The target is a YgjP-like metallopeptidase domain-containing protein from Clostridioides difficile, possibly just one domain of it.

Target sequence: MKDILKKWYKSESEKIVIEKLQKLKNKSEIMNSLTPACIKVKEQNKRWGSCTSKGNIYINSKISMTRPKSIEYILVHEFSHLVHMNHSKEFYKFVGRIMPSYKEEEVWLKNNSYKLKL

Starting binder, a 70-residue minibinder: NHANESPEAKAARWRRFLRRLARELGLPPPDGDSDDVVMALDDAMDDHPDLDSADIGGDDRIVLFRMPPQ

Structure prediction before any mutation:
């Protein structure tokens, strides 16, 4: 039973990632200019995602259980690591150029992550 | 205590950790981004609150977007 649900969440999250990336690229020239080597949707328990210096982006399959604006933030966050491989002030300034409302989503994710139990 | 750790010492510590983790999983030593090793970082993250980036071999690095503790 849990394996079927995990497979469904992975498939739904892949659809969501494609849809949100298309919208983000249409409304942000910065976002449109960022090209990862690949995007992988994987189940993760301790992180929303990660990015390697080779440009591989890992997105948590559980993002389908968050809210649309938080999903946008997670994607913008990981794509911004293609430019800034850290969590410096410069990284967050870059994120804010793409998504000025990102701080609201940081707060939401911190306050609501406990709801993502499987 | 890793608060005053140099970037080089931090990288060496995480390379040793990733090598041990690969051994425990029956995987070859890391020499770049391997999905199995990258995904296994979840197992370490509670015990290593300073793990937000690491050298993962093959001149590759990773940065983590951590979830809050549950």
């Amino acid at each position: 039973m849990k394996d079927i649900l995990k497979k469904w969440y992975k498939s739904e999250s892949e659809k969501i990632v494609i849809e949100k990336l298309q919208k983000l690229k249409n409304k942000s020239e910065i976002m449109n200019s960022l090209t990862p080597a690949c995007i992988k949707v994987k189940e993760q328990n301790k992180r929303w995602g990660s990015c390697t210096s080779k440009g591989n982006i890992y997105i948590n399959s559980k993002i389908s259980m968050t809210r649309p604006k938080s999903i946008e933030y997670i994607l913008v966050h990981e794509f911004s690591h293609l430019v800034h491989m850290n969590h410096s002030k410069e990284f967050y300034k870059f994120v804010g150029r793409i998504m000025p409302s990102y701080k609201e989503e940081e707060v939401w994710l911190k306050n609501n992550s406990y709801k993502l139990k499987l | 205590n890793h608060a005053n750790e140099s970037p080089e010492a931090k990288a060496a510590r995480w390379r040793r950790f990733l090598r041990r983790l690969a051994r425990e999983l029956g995987l070859p030593p890391p020499d770049g981004d391997s999905d199995d090793v990258v995904m296994a970082l979840d197992d370490a993250m509670d015990d290593h609150p300073d793990l937000d980036s690491a050298d993962i071999g093959g001149d590759d690095r990773i940065v983590l977007f951590r979830m809050p503790p549950q």

The target's site centres on a strand running from Trp48 to Thr52. Nearby lie a helical surface bearing Tyr73, Ile74, His77 and His81, and the positively charged Lys40, Lys42, Lys46 and Arg47. The binder pairs a strand of its own with the target's and lays its second helix against the charged patch.

None of these binders has been made or tested, so every structure and binding effect is a prediction. Each round mutates the parent, the best design up to that point.

## Round 1: Leu41Met

Binding after Leu41Met is predicted to be much weaker. Leu41, in the binder's second helix, only grazes target Arg47, yet the methionine variant has no reliable pose. So slight a contact does not explain the loss. Leucine's branched shape may support the binder's own packing in a way that flexible methionine cannot.

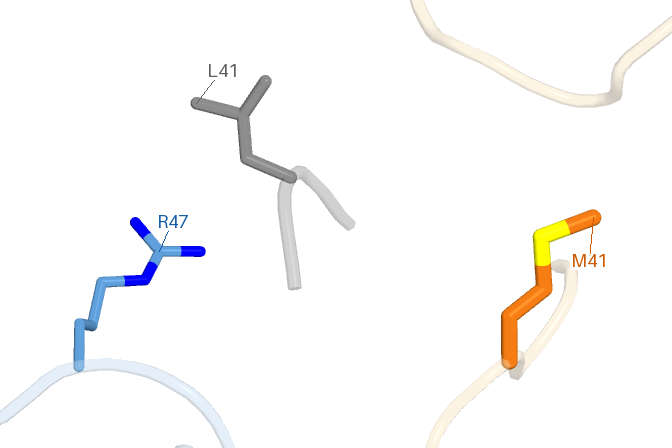
Leu41Met laid onto the parent's pose near Arg47, with the old side chain gray, the new one orange and target residues blue. In every panel, a dashed line is a polar contact in that particular model; only those that persist from model to model count as bonds in the text.

## Round 2: Ile62Thr

The computed verdict on Ile62Thr is a setback. Ile62 sits in the binder's strand and packs against target Ser50 and Thr52; with threonine, the binder's placement becomes uncertain. Threonine keeps the branching that suits a strand but is smaller and more polar, which suggests that hydrophobic bulk matters here.

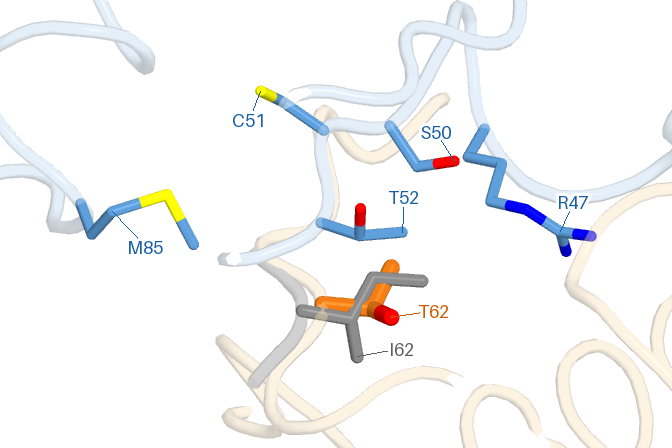
Ile62Thr with target Arg47, Ser50, Cys51, Thr52 and Met85.

## Round 3: Phe65Thr

Carrying Phe65Thr, the binder is expected to attach much less firmly. The backbone of Phe65 hydrogen-bonds to that of target Trp48 and Gly49, while its ring nestles against Trp48, Tyr73, Ile74 and His77. The variant yields no trustworthy complex. Threonine can in principle make the same backbone bonds, so the missing ring is the likely cause.

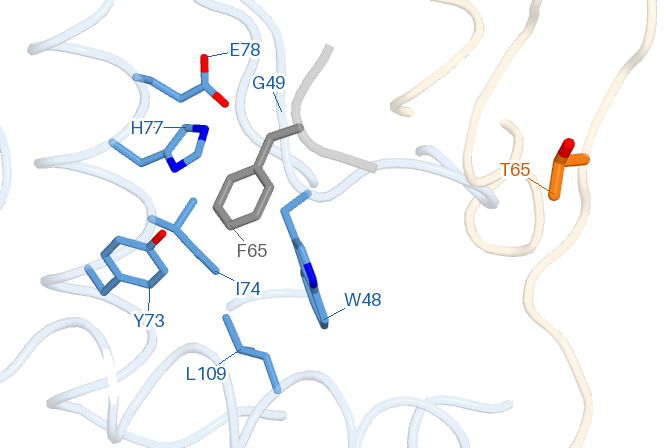
Phe65Thr laid onto the parent's pose among target Trp48, Tyr73, Ile74 and His77.

## Round 4: Leu64Ala

Predicted binding under Leu64Ala is severely impaired. Leu64, in the binder's strand, rests against target Arg47, whose side chain offers a hydrocarbon stretch beneath its charged tip. Alanine is probably too short to cover that surface, and the model cannot dock the variant with confidence.

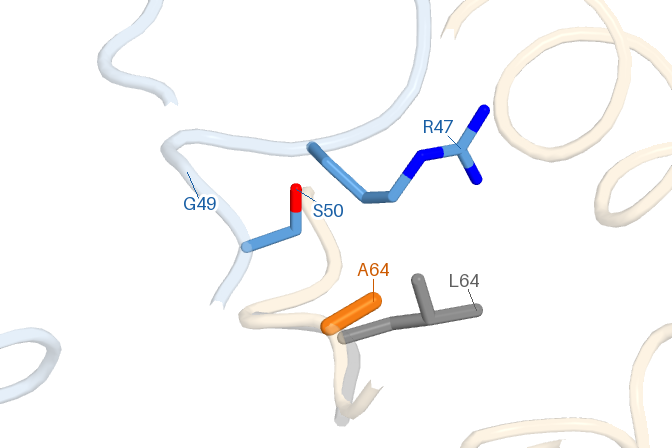
Leu64Ala with target Arg47, Gly49 and Ser50.

## Round 5: Leu41Tyr

Against the target, the Leu41Tyr form is predicted to perform worse than the parent. The parent's light touch on target Arg47 again says little about why no dependable pose emerges. A large ring with a polar tip may fit poorly into space shaped around leucine.

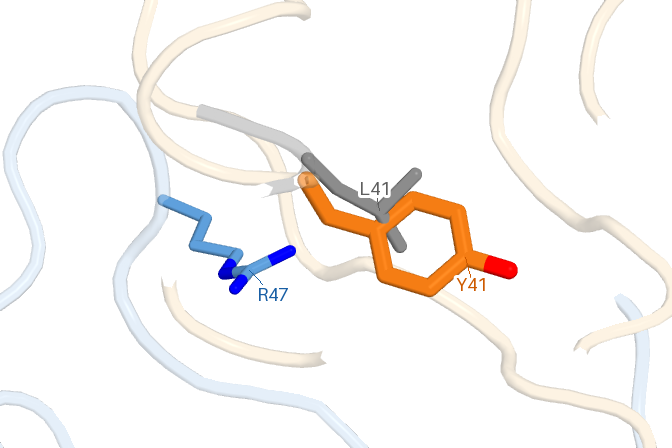
Leu41Tyr with target Arg47.

## Round 6: Val63Tyr

Given Val63Tyr, the model expects diminished binding. Binder Val63 pairs backbone to backbone with target Cys51 and packs against His81 and Met85. The tyrosine variant has no well-defined position on the target. Strand pairing holds this side chain close to the surface, where a bulky ring may lack room.

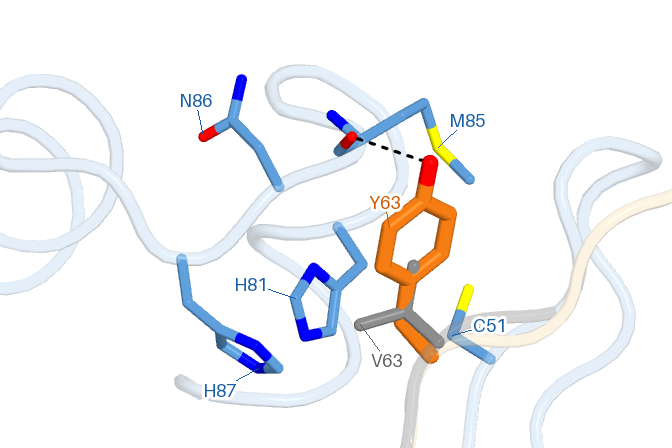
Val63Tyr with target Cys51, His81, Met85 and His87.

## Round 7: Phe65Ser

Modelled binding after Phe65Ser is much weaker. Like threonine, serine is small and polar, and it too leaves the pose unresolved. Together the two variants suggest that the largely aromatic patch of target Trp48, Tyr73, Ile74 and His77 needs a large nonpolar partner.

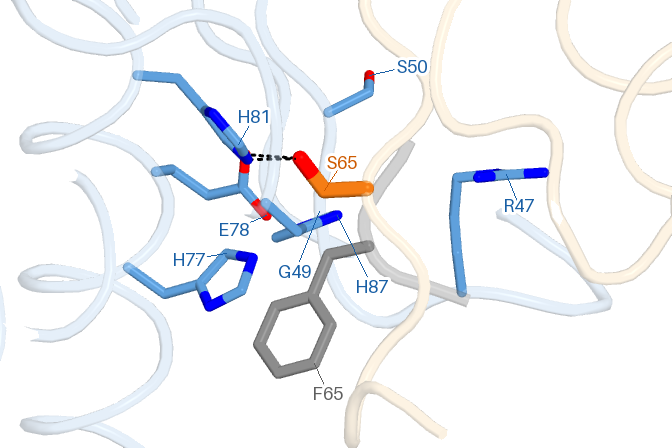
Phe65Ser with target Arg47, Gly49, His77, Glu78 and His81.

## Round 8: Ile56Phe

In summary, Ile56Phe is a large predicted improvement. Ile56, in a binder loop, barely reaches target Thr52, and Phe56 makes no consistent contact with the target at all.

The interface shifts elsewhere. Binder Trp14 now packs on target Thr52, and binder Asp42 on Gln44 and Asn45. Meanwhile, binder Met39 loses its packing on Gln44, Asp46 its packing on Lys46, and Asp60 its hydrogen bond to the Ser53 backbone. These exchanges do not obviously account for so large a gain. The ring may instead stabilize the binder in a shape that suits the site. This variant becomes the parent.

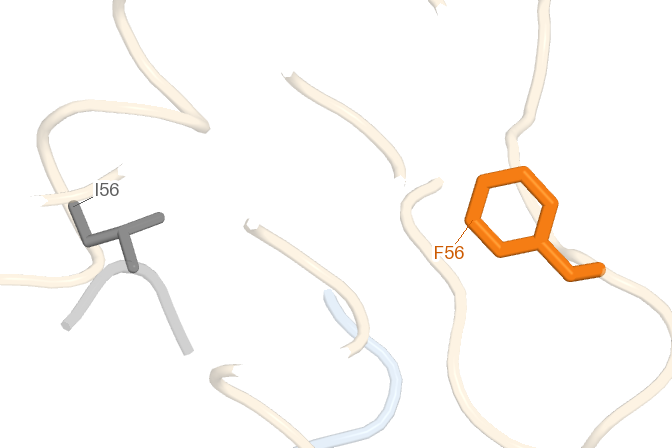
Ile56Phe, with the old binder laid onto the new pose and no target residue close enough to draw.

## Round 9: Val38Leu

Carrying Val38Leu, the binder should attach about as firmly as before, according to the model. At this second-helix position, both residues pack on target Tyr58 and hydrogen-bond to Arg47 through their backbone. Binder Leu41 gains packing on Arg47 and Ile62 on Ser50, while binder Asp42 loses it on Gln44 and Met45 on Arg47. The extra carbon seems merely to redistribute contacts, and Val38 stays.

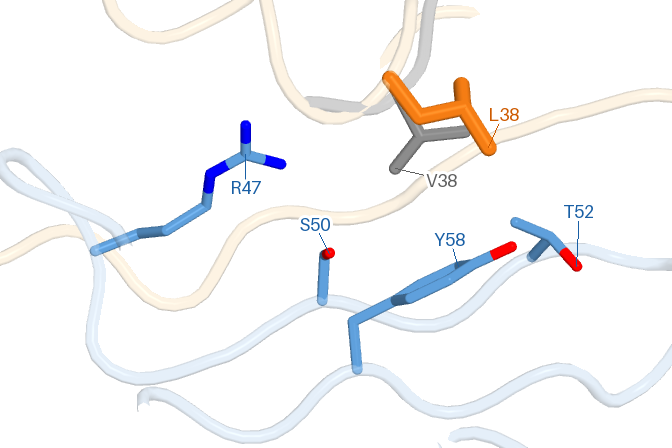
Val38Leu with target Arg47, Ser50, Thr52 and Tyr58.

## Round 10: Leu41Gly

Binding to the target under Leu41Gly is computed to be badly impaired. Even the glancing contact with target Arg47 needs a side chain, and the glycine variant finds no convincing pose. Glycine also tends to destabilize helices. With methionine, tyrosine and glycine all faring poorly, leucine's particular fit within the binder is the likeliest common explanation.

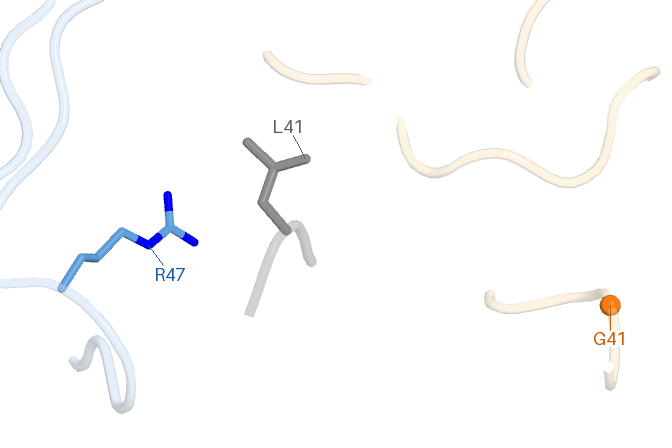
Leu41Gly laid onto the parent's pose near target Arg47.

## Round 11: Asp42Leu

The Asp42Leu form is predicted to outperform the parent against the target. Asp42, in the binder's second helix, forms a salt bridge with target Arg47, hydrogen-bonds to the Asn45 backbone and packs on Gln44, Asn45 and Lys46. Leucine trades all of this for packing on Arg47 and Ser50.

Its neighbour in the binder, Asp43, takes over the salt bridge, while Asp35 gains packing on target Lys42 and Asp46 on Lys46. Binder Val38 and Met39 lose their backbone hydrogen bonds to Arg47, and Met45 loses its packing on Lys46. The gain plausibly comes from giving Arg47 both a nonpolar partner for its stem and an acid for its tip. Leucine also favors helices more than aspartate does. The new parent carries Asp42Leu/Ile56Phe.

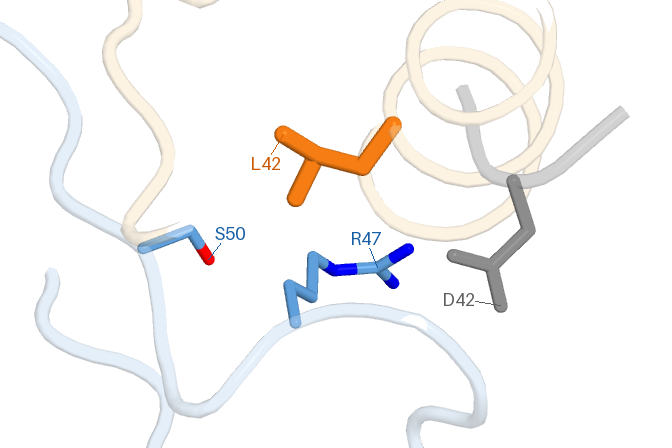
Asp42Leu with target Arg47 and Ser50, the old binder laid onto the new pose.

## Round 12: Gln70His

Given Gln70His, the model expects essentially unaltered binding. Gln70, the binder's last residue, packs on target Tyr114, whereas histidine only brushes Tyr114 and Lys117. Chain ends are often mobile, and this contact probably contributes little. The parent keeps its glutamine.

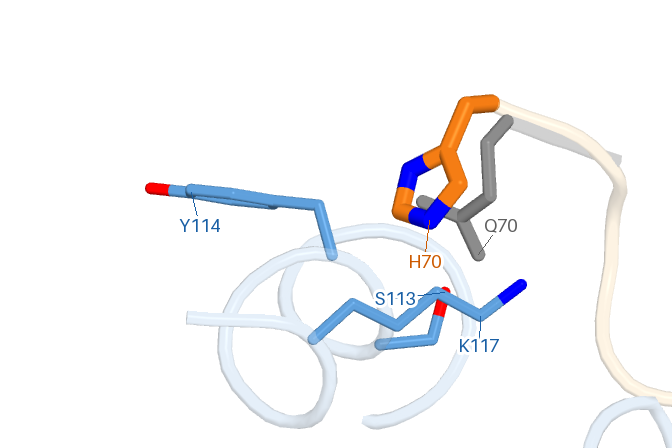
Gln70His with target Ser113, Tyr114 and Lys117.

## Round 13: Leu64Ala in the current parent

Binding after Leu64Ala is again predicted to be much weaker. This time there is a pose to inspect. Where leucine packs on target Arg47, alanine merely skims Arg47, Gly49, Ser50 and His87, and binder Asp46 also loses its packing on Arg47. The side chain at position 64 appears to help hold the interface together around that arginine, a role the two adopted mutations do not replace.

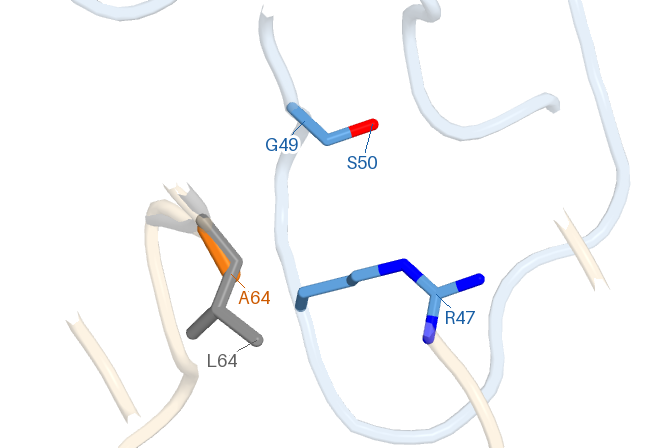
Leu64Ala in the current parent, with target Arg47, Gly49 and Ser50.

## Round 14: Trp14Tyr

The computed verdict on Trp14Tyr is a neutral change. From the binder's first helix, either ring packs on target Thr52 and Lys54, so the smaller aromatic seems sufficient. Binder Asp33 gains a salt bridge with Lys54, and Asp60 a hydrogen bond to Ser53. These bring no net benefit, perhaps because water competes for such polar groups, and Trp14 is retained.

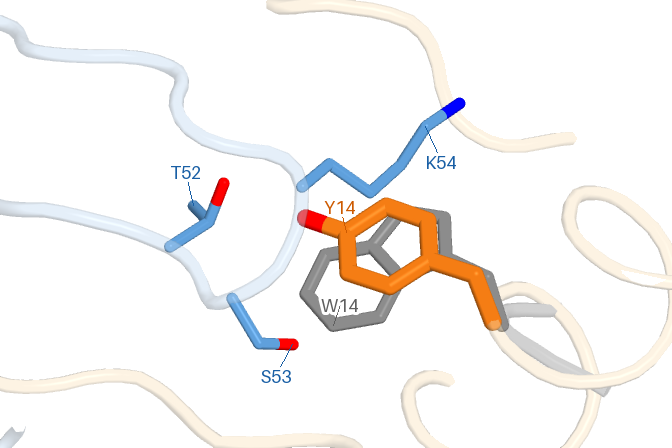
Trp14Tyr with target Thr52, Ser53 and Lys54.

## Round 15: Leu42Tyr

Carrying Leu42Tyr, the binder is predicted to attach less firmly. Tyrosine keeps leucine's packing on target Arg47 and Ser50 and also reaches Tyr58. Binder Asp59 gains a backbone hydrogen bond to Ser53, but Val63 loses its packing on Cys51. The larger ring may nudge the paired strands out of their best fit, so touching more of the target need not help. Leu42 remains.

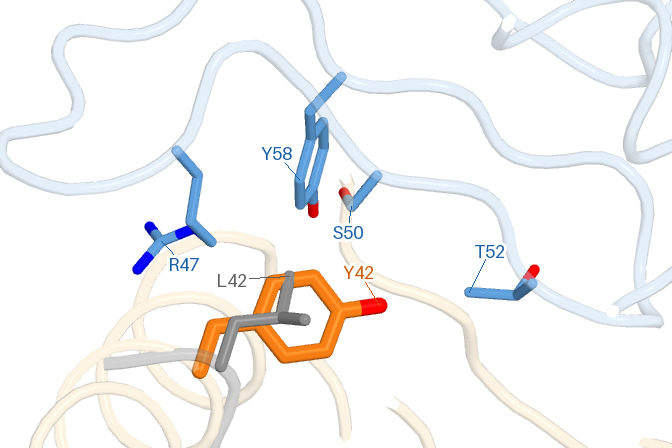
Leu42Tyr with target Arg47, Ser50, Thr52 and Tyr58.

## Round 16: Leu64Ile

Predicted binding under Leu64Ile is preserved. Isoleucine packs on target Arg47 just as leucine does. Set beside the alanine results, this suggests that the position needs enough hydrophobic volume but tolerates different branching. The parent is unchanged.

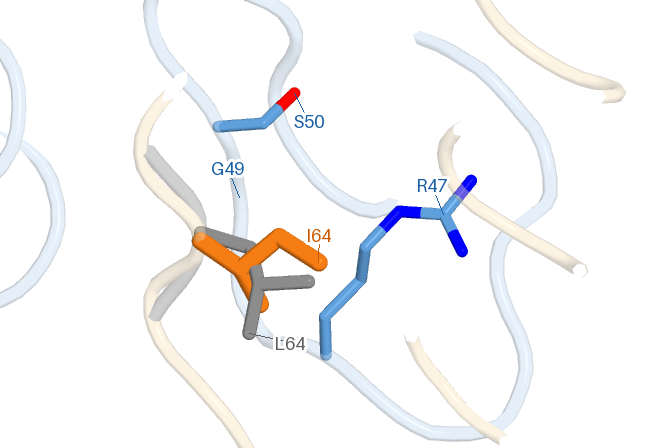
Leu64Ile with target Arg47, Gly49 and Ser50.

## Round 17: Asp60Glu

Against the target, the Asp60Glu form is modelled as on a par with the parent. Asp60, in the loop before the binder's strand, hardly contacts target Ser53, while the longer glutamate hydrogen-bonds to it. As with the bond to Ser53 in round 14, no advantage follows, and the mutation is not adopted.

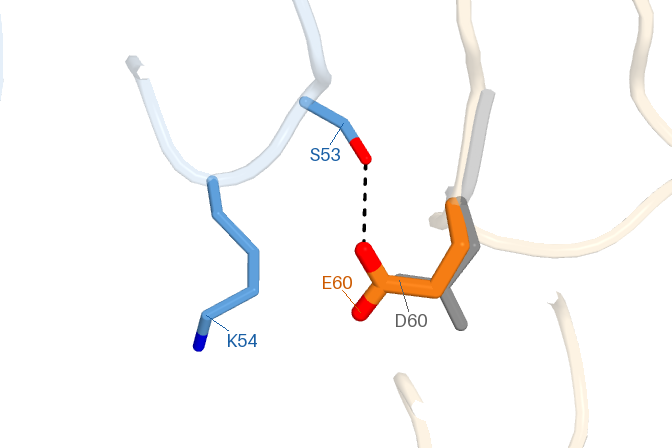
Asp60Glu with target Ser53 and Lys54.

## What the target wants

The best design is Asp42Leu/Ile56Phe, which has a confidently modelled interface and is predicted to bind far better than the starting binder.

Final sequence: NHANESPEAKAARWRRFLRRLARELGLPPPDGDSDDVVMALLDAMDDHPDLDSADFGGDDRIVLFRMPPQ

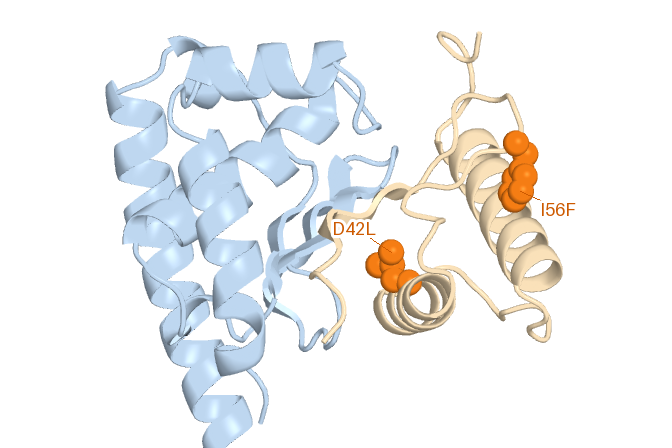
The final complex, with the target pale blue, the binder pale orange and the side chains that differ from the start as orange spheres.

The predictions favor a binder that extends the target's sheet, with binder Arg61, Val63, Phe65 and Met67 making backbone hydrogen bonds along the stretch from target Lys46 to Ser53. Along that strand, they favor hydrophobic isoleucine at position 62 against Thr52, compact valine at 63 against His81 and Met85, and leucine or isoleucine at 64 against Arg47. Position 65 calls for a large ring such as phenylalanine against Trp48, Tyr73, Ile74 and His77.

In the second helix, they favor leucine at position 42 over aspartate or tyrosine. Acids around it meet the target's positive charges: binder Asp35 pairs with Lys40 and Lys42, Asp43 and Asp46 with Arg47, and Asp47 with Lys46, although none of these acids was mutated. Leu41 and Phe56 matter despite little or no target contact, probably by shaping the binder itself.

The predictions argue against shrinking the side chains at 62, 64 or 65, placing tyrosine at 42 or 63, or replacing Leu41. Similar substitutes at 14, 38, 60 and 70 are tolerated, but extra polar contacts with target Ser53 and Lys54 bring no expected gain.